The chemical problem at this site on the anti-sigma F factor antagonist of an unclassified Bacillota bacterium is a mixed surface. It is mostly helical, with leucine, isoleucine and methionine lying among small serines and glycines and charged side chains, so a binder has to cover greasy patches without stranding polar groups. The binder here was a nanobody, and both chains are numbered sequentially, with no antibody numbering scheme. All structures and effects on binding below are a model's predictions, and none was measured.

Target sequence: MPKACFLKEDALQERTFRLDATSSANASGGDKLKVQTRKVGASLVVRLSGELDLATAEIFRRTVDAQLAKDGCSNLILVLKNVTFIDSSGIGAILGRYRLIRERQGRVIATGLRPAVRRVLEMSGVLRVVETAETEQQALESL

Starting nanobody: QVQLQESGGGLVQPGGSLRLSCAASGTTFSLLAMGWYRQAPGKERELVASIFIAGYTEYAESVEGRFTISRDNVKNTLYLQMNSLKPEDTAMYYCRDFVYDSWGQGTQVTVSS

The two are predicted to dock like this:
């Protein structure tokens, strides 16, 4: 992981917990990212645990895209409470999914943002287009 | 469906400068999140600089203060201004669009006396 990533520089000042990735039925990001998905109505709920970076972004992209194609969901809820690190590749992967959902006239909502991750998403401009909610249930209720 | 083409690499002496360009073409284009990577022989590809929607930029520690990433949304072009070049900057440089997960073919930068 590059030290130039803005989360990496701040991570020297924060307690960062790496979670061993355990693949769900649909995805594995090696030992650094776990991706779990479930359909709730017209929404795809994607729960991420671990680090979303160059090494793991492809697993996230692949898993989400396959489920969107399979289930026809028009909304996406990203549950990020267990995401400890995100870099440029992760930001791009989220924005790419935002573009796909907007093509379906849907909304993308992120929940459970830890302070460091929220700051990254705010500074990068992601939160200009991805909405936030405190909890997964609140996100579902807003749709 | 973004196609990326780098240019501007070459041979330069230590202390010199180069400006890399990455021309983007394809469907909808706004340069939402773009970056430059480099790969030296025998090493893994590493992020050099990135630029995001709000104009926020990020640099590798080894290039901060010497390199500047920028973009021109009218020309659909990403740039990397590289100043005070060192032999350790020798690498193939790649442009990447993070949103479409697209890579260019690369442009070689060689810094040697």
């Amino acid at each position: 992981m590059p030290k130039a990533c803005f989360l990496k520089e701040d991570a020297l000042q924060e307690r960062t917990f790496r979670l061993d990735a355990t693949s769900s039925a649909n995805a594995s990001g090696g030992d650094k990212l776990k991706v779990q998905t479930r359909k709730v109505g017209a929404s795809l709920v994607v729960r991420l645990s671990g680090e979303l970076d160059l090494a793991t972004a492809e697993i996230f992209r692949r898993t989400v895209d396959a489920q969107l194609a399979k289930d026809g969901c028009s909304n996406l809820i990203l549950v990020l409470k267990n995401v400890t690190f995100i870099d440029s590749s992760g930001i791009g992967a989220i924005l790419g999914r935002y573009r796909l959902i907007r093509e379906r006239q849907g909304r993308v909502i992120a929940t459970g943002l830890r302070p460091a991750v929220r700051r990254v998403l705010e500074m990068s401009g992601v939160l200009r287009v991805v909405e936030t909610a405190e909890t997964e249930q609140q996100a579902l209720e807003s749709l | 469906q973004v196609q990326l083409q780098e240019s501007g690499g070459g041979l330069v002496q230590p202390g010199g400068s180069l400006r890399l360009s990455c021309a983007a073409s394809g469907t909808t284009f706004s340069l939402l999140a773009m970056g430059w990577y480099r790969q030296a022989p025998g090493k893994e590809r590493e992020l050099v600089a990135s630029i995001f929607i709000a104009g926020y930029t990020e640099y590798a520690e080894s290039v901060e203060g010497r390199f500047t990433i920028s973009r021109d949304n009218v020309k659909n072009t990403l740039y990397l201004q590289m100043n005070s070049l060192k032999p350790e900057d020798t690498a193939m440089y790649y442009c990447r669009d993070f949103v479409y997960d697209s890579w260019g073919q690369g442009t070689q930068v060689t810094v040697s006396s």

In the starting model, the binder's CDR2 loop (Phe52, Ile53, Ala54, Tyr56) lay mainly against the target's stretch from Met123 to Arg128. Its CDR3 loop (Arg96 and Phe98 through Asp101) met the target's Ser88, Ser89, Leu95, Arg99 and Arg61. Each design was made from the best design so far and compared with it.

## Design 1: Tyr56→Phe and Phe98→Ile

The variant with Tyr56→Phe and Phe98→Ile showed a large loss of predicted affinity. Tyr56 in CDR2 had rested on the target's Met123, and Phe98 in CDR3 on its Ser88. With a hydroxyl removed from one and a ring from the other, the model could not place the binder reliably. Neither edit could be blamed individually, and both were dropped.

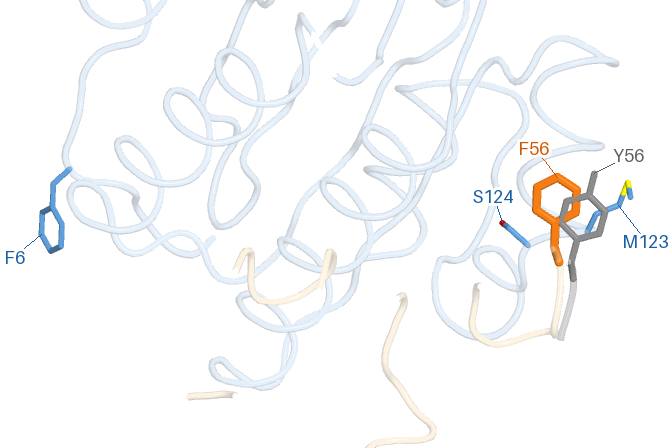
Tyr56→Phe near the target's Phe6, Met123 and Ser124, with the old side chain gray, the new one orange and target residues blue. Here and below, any dashes link polar atoms that lie close in one sampled model; some don't hold up in repeat predictions, and the text doesn't count them.

## Design 2: Tyr56→Thr and Arg96→His

The predicted affinity with Tyr56→Thr and Arg96→His roughly equalled that of the starting design. The pose shifted, and Thr56 stayed against the target's Met123 while adding a hydrogen bond to its backbone. In CDR3, the shorter His96 lost the hydrogen bond that arginine had made to the target's Ser89. These changes may have cancelled, or both may have mattered little. Neither was kept.

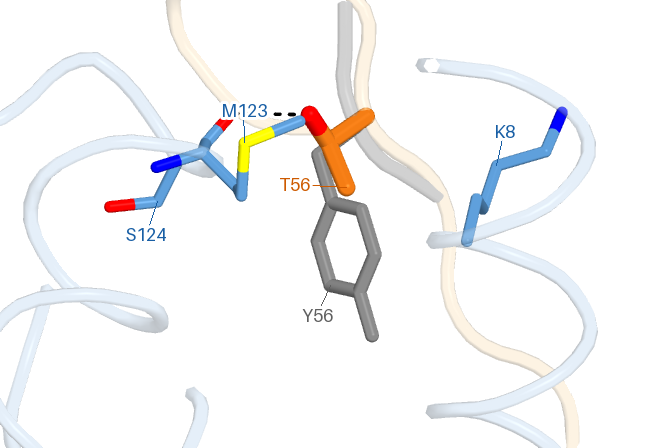
Tyr56→Thr near the target's Lys8, Met123 and Ser124, with the old binder laid onto the new pose.

## Design 3: Phe52→Asn and Val99→Ile

Against the same baseline, Phe52→Asn with Val99→Ile sharply lowered predicted affinity. Phe52 had spanned the target's Phe6, Ser88, Ile91 and Ser124, while Val99 touched its Leu95. The variant had no trustworthy pose to inspect. Putting a small polar amide on a partly greasy patch is a plausible cause, but the edits were not separated, and both were discarded.

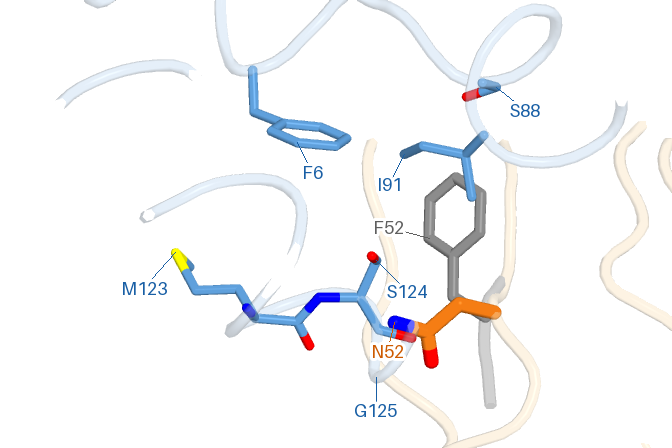
Phe52→Asn near the target's Phe6, Ser88, Ile91 and Ser124, with the variant laid onto the earlier design's pose.

## Design 4: Tyr59→Met

For Tyr59→Met, the model gave essentially unaltered binding. Neither side chain at this CDR2 position made lasting contact with the target, which probably explains the indifference. Tyrosine stayed.

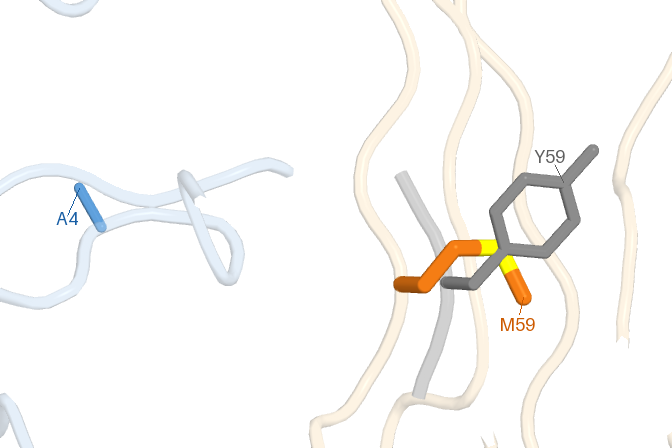
Tyr59→Met, shown with the target's Ala4.

## Design 5: Arg96→Thr and Val99→Trp

Together, Arg96→Thr and Val99→Trp seemed not to matter for predicted binding. Thr96 gave up the hydrogen bond to the target's Ser89. Trp99 kept valine's contact with the target's Leu95, reached its Tyr98 and Arg99, and made a backbone hydrogen bond to that arginine.

The pose moved too. The binder's Tyr37 met the target's Leu54, the binder's Glu58 bonded to the target's Ser88 backbone, and Phe52 replaced Ile53 against the target's Leu95. The extra contacts brought no net benefit, and the starting design stood.

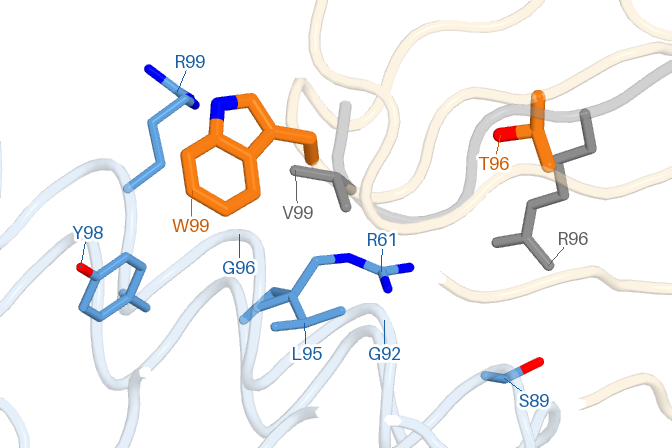
Val99→Trp and Arg96→Thr, with target residues including Ser89, Leu95, Tyr98 and Arg99.

## Design 6: Ala54→Ser

The Ala54→Ser variant showed a gain in predicted affinity. Alanine at this CDR2 position had leaned on the target's Arg128. In a shifted pose, serine settled against the target's Ser124 and hydrogen-bonded to the backbone of Met123 and Ser124, with a main-chain bond to Ser124 as well.

The end of a helix often leaves carbonyls without partners, and a small hydroxyl can get close enough to satisfy them. That likely explains the gain. This became the best design so far.

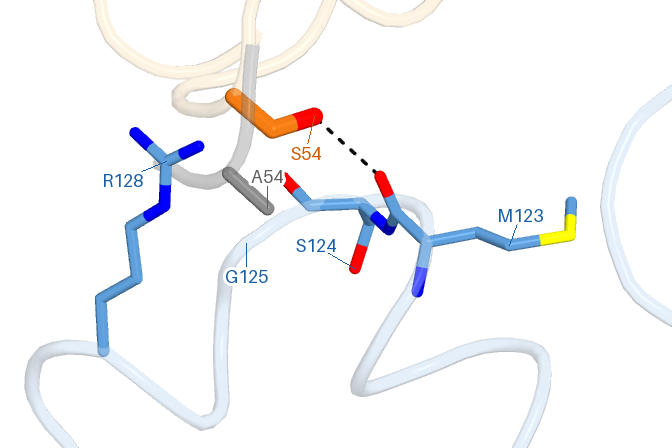
Ala54→Ser beside the target's Met123, Ser124, Gly125 and Arg128.

## Design 7: Phe29→Ser and Glu58→Trp

With Phe29→Ser and Glu58→Trp, predicted affinity exceeded that of design 6. Phe29 in CDR1 had only grazed the target's Arg99, and Ser29 made no lasting contact. The binder's Glu58 in CDR2 had already lost its original contact with the target's Ala4, and Trp58 found no steady partner either.

The pose shifted and brought the binder's Arg96 near the target's Arg61, a like-charge pairing that would hardly be expected to help. The contacts do not explain this gain, and neither edit can claim it alone. Both were carried forward in the new best design so far.

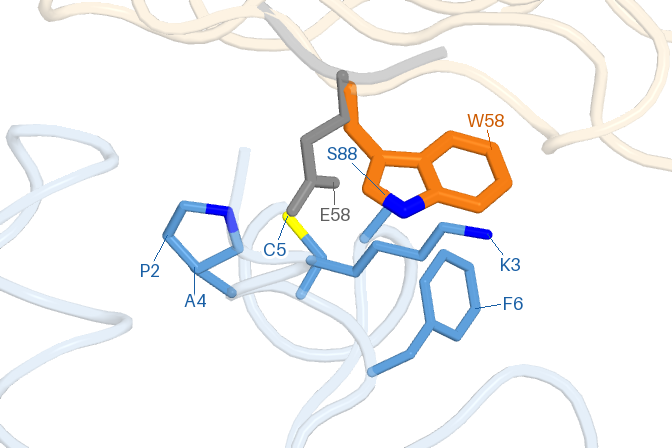
The binder's Glu58→Trp, with the target's Pro2 through Phe6 and Ser88.

## Design 8: Ser50→Lys and Ser54→Leu

With design 7 as the baseline, Ser50→Lys and Ser54→Leu left predicted affinity about level. Lys50 in CDR2 kept serine's hydrogen bond to the target's Ser88 and added a salt bridge to its Glu14. Leu54 gave up the bonds to the target's Met123 and Ser124 and lay against its Arg128.

As the pose changed, Ile53 lost its main-chain bond to the target's Ser124 but reached Leu95 and Val129. The binder's Leu32 also met Leu95, Val99 left it, and Arg96 moved away from the target's Arg61. The salt bridge and new nonpolar contacts may have paid for the lost hydrogen bonds. Neither edit was kept.

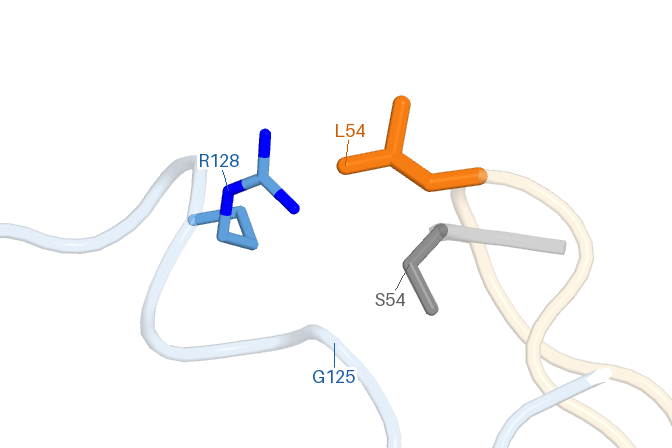
Ser54→Leu near the target's Gly125 and Arg128, with the old binder laid onto the new pose.

## Design 9: Trp58→Ser and Val99→Thr

For Trp58→Ser with Val99→Thr, the model gave impaired binding. Ser58 just brushed the target's Phe17, where tryptophan had held no steady contact, and Thr99 touched the target's Leu95 as valine had. In the shifted pose, Ser29 gained a hydrogen bond to the target's Arg99 and Ile53 reached its Leu95.

Threonine resembles valine in shape but brings a hydroxyl to a greasy partner, which could be costly. Losing the tryptophan could equally be responsible. Both edits were dropped.

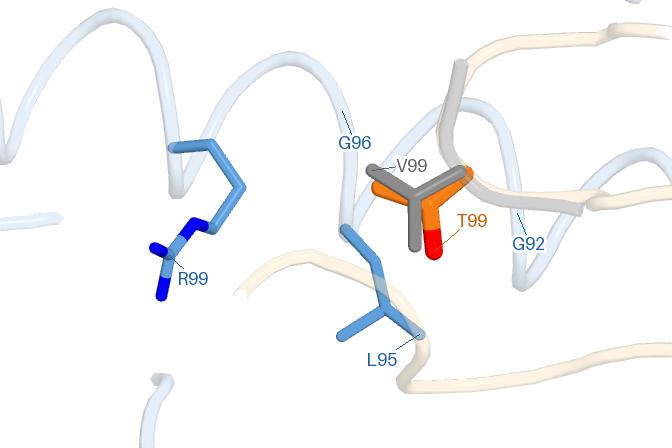
Val99→Thr beside the target's Gly92, Leu95, Gly96 and Arg99.

## Design 10: Phe52→Met and Tyr56→Leu

The pair Phe52→Met and Tyr56→Leu seemed to hurt predicted binding. Met52 covered the target's Ser88, Ile91 and Ser124 just as phenylalanine had, and Leu56 stayed on its Met123. Flat rings may fit these surfaces better than aliphatic chains do, but unchanged partners leave the cause open. Design 7 remained the best design so far.

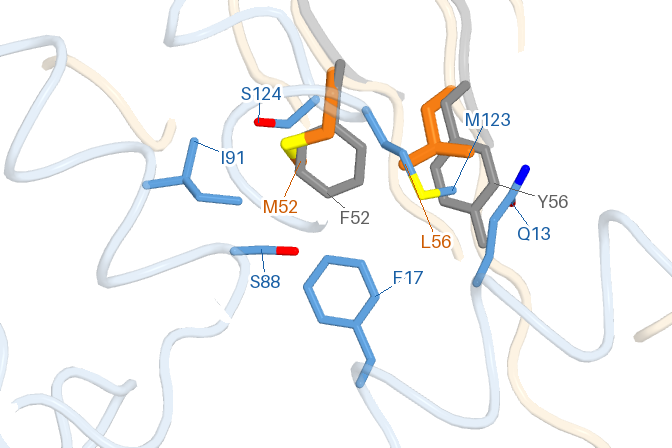
Phe52→Met and Tyr56→Leu near the target's Ser88, Ile91, Met123 and Ser124, with the old binder laid onto the new pose.

## Design 11: Ile53→His and Arg96→Trp

The variant with Ile53→His and Arg96→Trp came out about even in predicted affinity. Ile53 had lain on the target's Gly125 and bonded main chain to main chain with its Ser124. His53 only skimmed the target's Ser124 and Arg128, and Ser54 lost its own main-chain bond as the pose moved.

Trp96 exchanged the hydrogen bond to the target's Ser89, and the like-charge approach to its Arg61, for contact with its Leu54. Relief of that repulsion may have offset a looser CDR2. The edits were not kept.

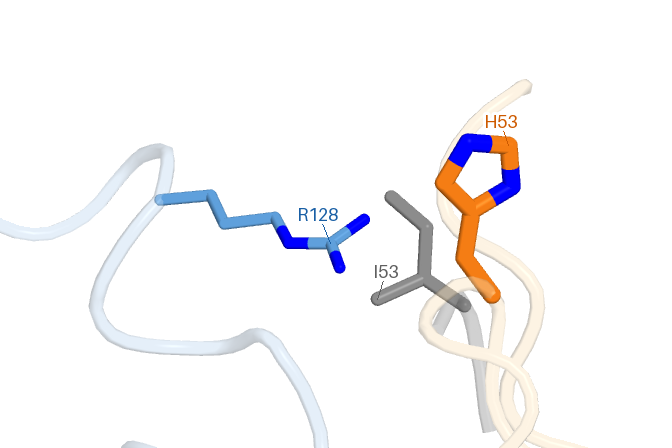
Ile53→His near the target's Arg128, with the old binder laid onto the new pose.

## Design 12: Ala33→Trp

The predicted affinity with Ala33→Trp trailed far behind that of design 7. Ala33 in CDR1 had made glancing contact with the target's Leu95, and with tryptophan there the model found no convincing pose. A light contact need not mean spare room, and the indole probably could not fit against the target's helix. Alanine stayed.

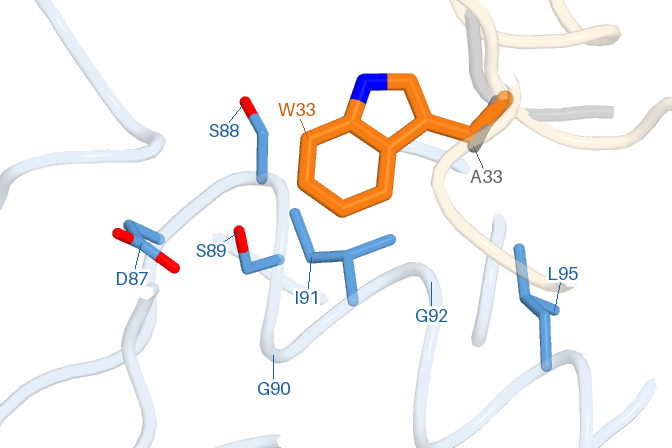
Ala33→Trp near the target's Asp87 through Gly92 and Leu95, with the variant laid onto the earlier design's pose.

## Design 13: Tyr56→Leu

Relative to design 7, Tyr56→Leu alone lowered predicted affinity. Leucine still touched the target's Met123, and a shift in pose brought the binder's Leu47 onto the target's Leu19. This edit was therefore enough to account for a loss like that of design 10.

Leucine has neither tyrosine's ring nor the hydroxyl with which threonine could reach the target's backbone in design 2. That may be why it fell short, although the contacts do not settle it. It was not adopted.

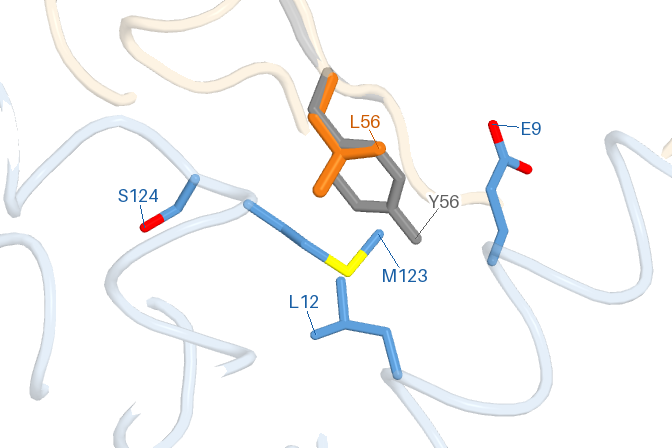
Tyr56→Leu near the target's Glu9, Leu12, Met123 and Ser124, with the old binder laid onto the new pose.

## Design 14: Phe98→Asn

For Phe98→Asn, the model gave severely impaired binding. Asparagine kept the contact with the target's Ser88 and also touched its Ser89, but formed no steady hydrogen bond with either. Serines on the target evidently do not guarantee that a polar partner will suit. A broad ring probably covers this low-relief surface better, which would also fit design 1. Phenylalanine was retained.

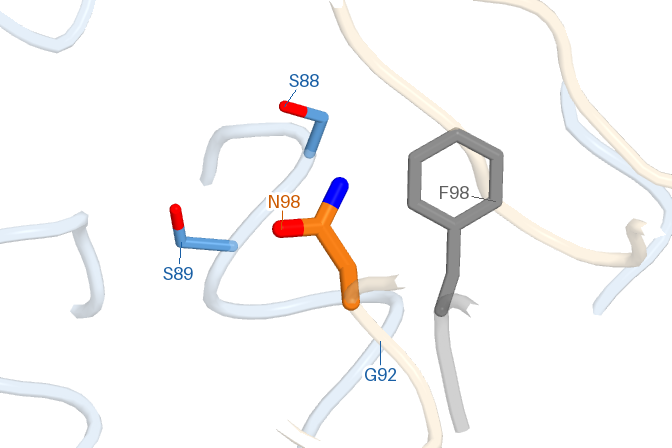
Phe98→Asn beside the target's Ser88, Ser89 and Gly92.

## Design 15: Phe52→Trp and Ile53→Tyr

Combining Phe52→Trp and Ile53→Tyr seemed to hurt predicted binding badly. Trp52 kept phenylalanine's partners on the target, Ser88, Ile91 and Ser124. Tyr53 kept the main-chain bond to the target's Ser124 and extended from Gly125 to Arg128 and Val129.

However, the pose shifted, Ser50 lost its hydrogen bond to the target's Ser88, and Ser54 lost one to the target's Ser124 backbone. The larger rings may have levered the small polar residues out of position. Both edits were discarded.

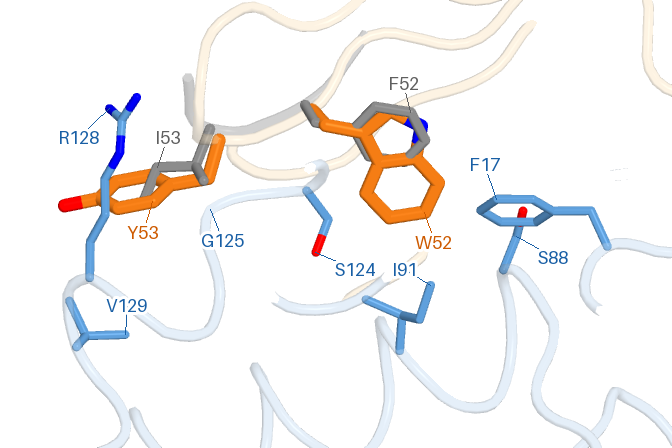
Phe52→Trp and Ile53→Tyr near the target's Ser88, Ile91, Ser124, Arg128 and Val129, with the old binder laid onto the new pose.

## Design 16: Ser54→Ala

The reversion Ser54→Ala produced a large loss of predicted affinity. Alanine returned to the target's Arg128, the hydrogen bonds to its Met123 and Ser124 vanished, and Ile53 lost its main-chain bond in the altered pose. Together with design 6, this suggests that the hydroxyl holds the neighbouring loop in register too. Leucine had been tolerated here in design 8, but it was larger and came with Lys50. Serine stayed.

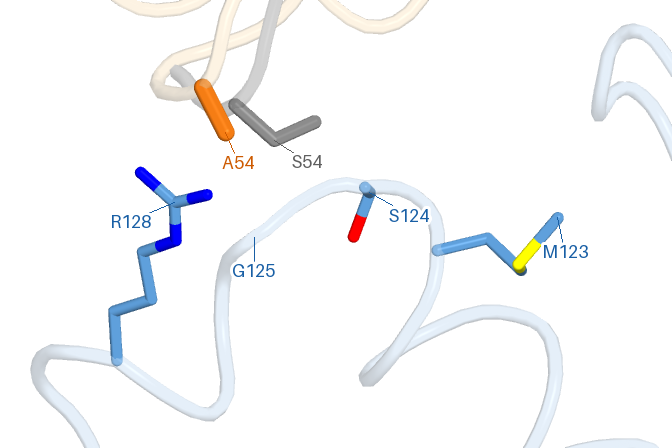
Ser54→Ala beside the target's Met123, Ser124, Gly125 and Arg128.

## Design 17: Ile53→Tyr

The predicted affinity with Ile53→Tyr alone trailed that of design 7. Tyrosine touched the target's Gly125, Arg128 and Val129, but the pose shifted and the main-chain bond to its Ser124 disappeared. Design 15 had kept that bond and fared worse still, so the bond is unlikely to be the whole story. The ring may simply fit poorly, with Trp52 apparently adding to the damage in that pair. Isoleucine stayed.

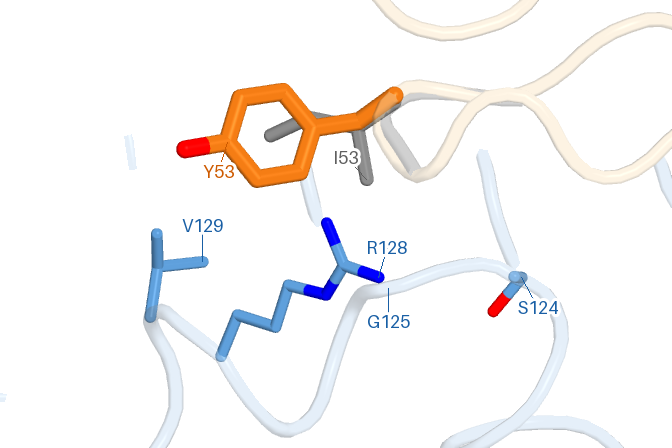
Ile53→Tyr near the target's Ser124, Gly125, Arg128 and Val129, with the old binder laid onto the new pose.

## What this target wants

The best design overall was design 7, carrying Phe29→Ser, Ala54→Ser and Glu58→Trp. Its predicted binding was far better than that of the start, though the modelled interface was only moderately confident.

Final nanobody: QVQLQESGGGLVQPGGSLRLSCAASGTTSSLLAMGWYRQAPGKERELVASIFISGYTWYAESVEGRFTISRDNVKNTLYLQMNSLKPEDTAMYYCRDFVYDSWGQGTQVTVSS

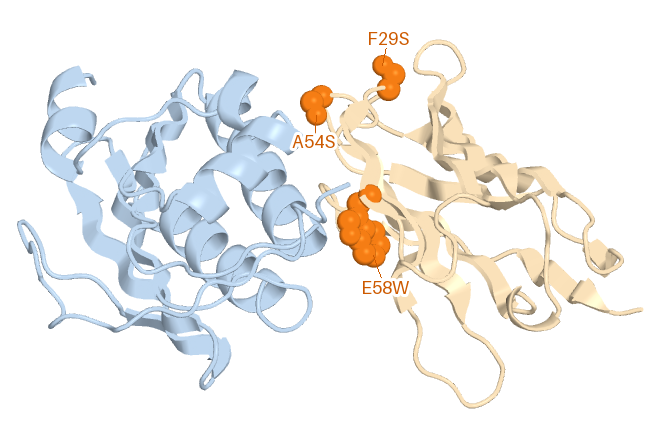
The whole final complex, with the target pale blue, the binder pale orange and the side chains that differ from the start as orange spheres.

In CDR2, the predictions favored a small hydroxyl at binder position 54, bonding to the backbone of the target's Met123 and Ser124. Around it, they favored Ile53 against the target's Gly125, Phe52 over its Ser88 and Ile91, and Tyr56 on its Met123, with Ser50 bonding to Ser88. Ser29 and Trp58 were favored as a pair, for no clear reason.

In CDR3, they favored an aromatic ring at binder position 98 over the target's Ser88, and probably a nonpolar side chain at 99 on its Leu95. The binder's Leu32 and Tyr100 met the target's Arg99, and Asp101 formed a salt bridge with its Arg61 despite lying near its Glu58, but none of these was tested. Binder position 59 tolerated methionine, and 96 accepted varied side chains, though only in paired edits.

The predictions argued against bulk at binder position 33, larger rings at 52 and 53, alanine at 54, leucine at 56 and asparagine at 98. Touching more of the target was no reliable guide: the models favored close-fitting side chains that let CDR2 hydrogen-bond to the target's backbone.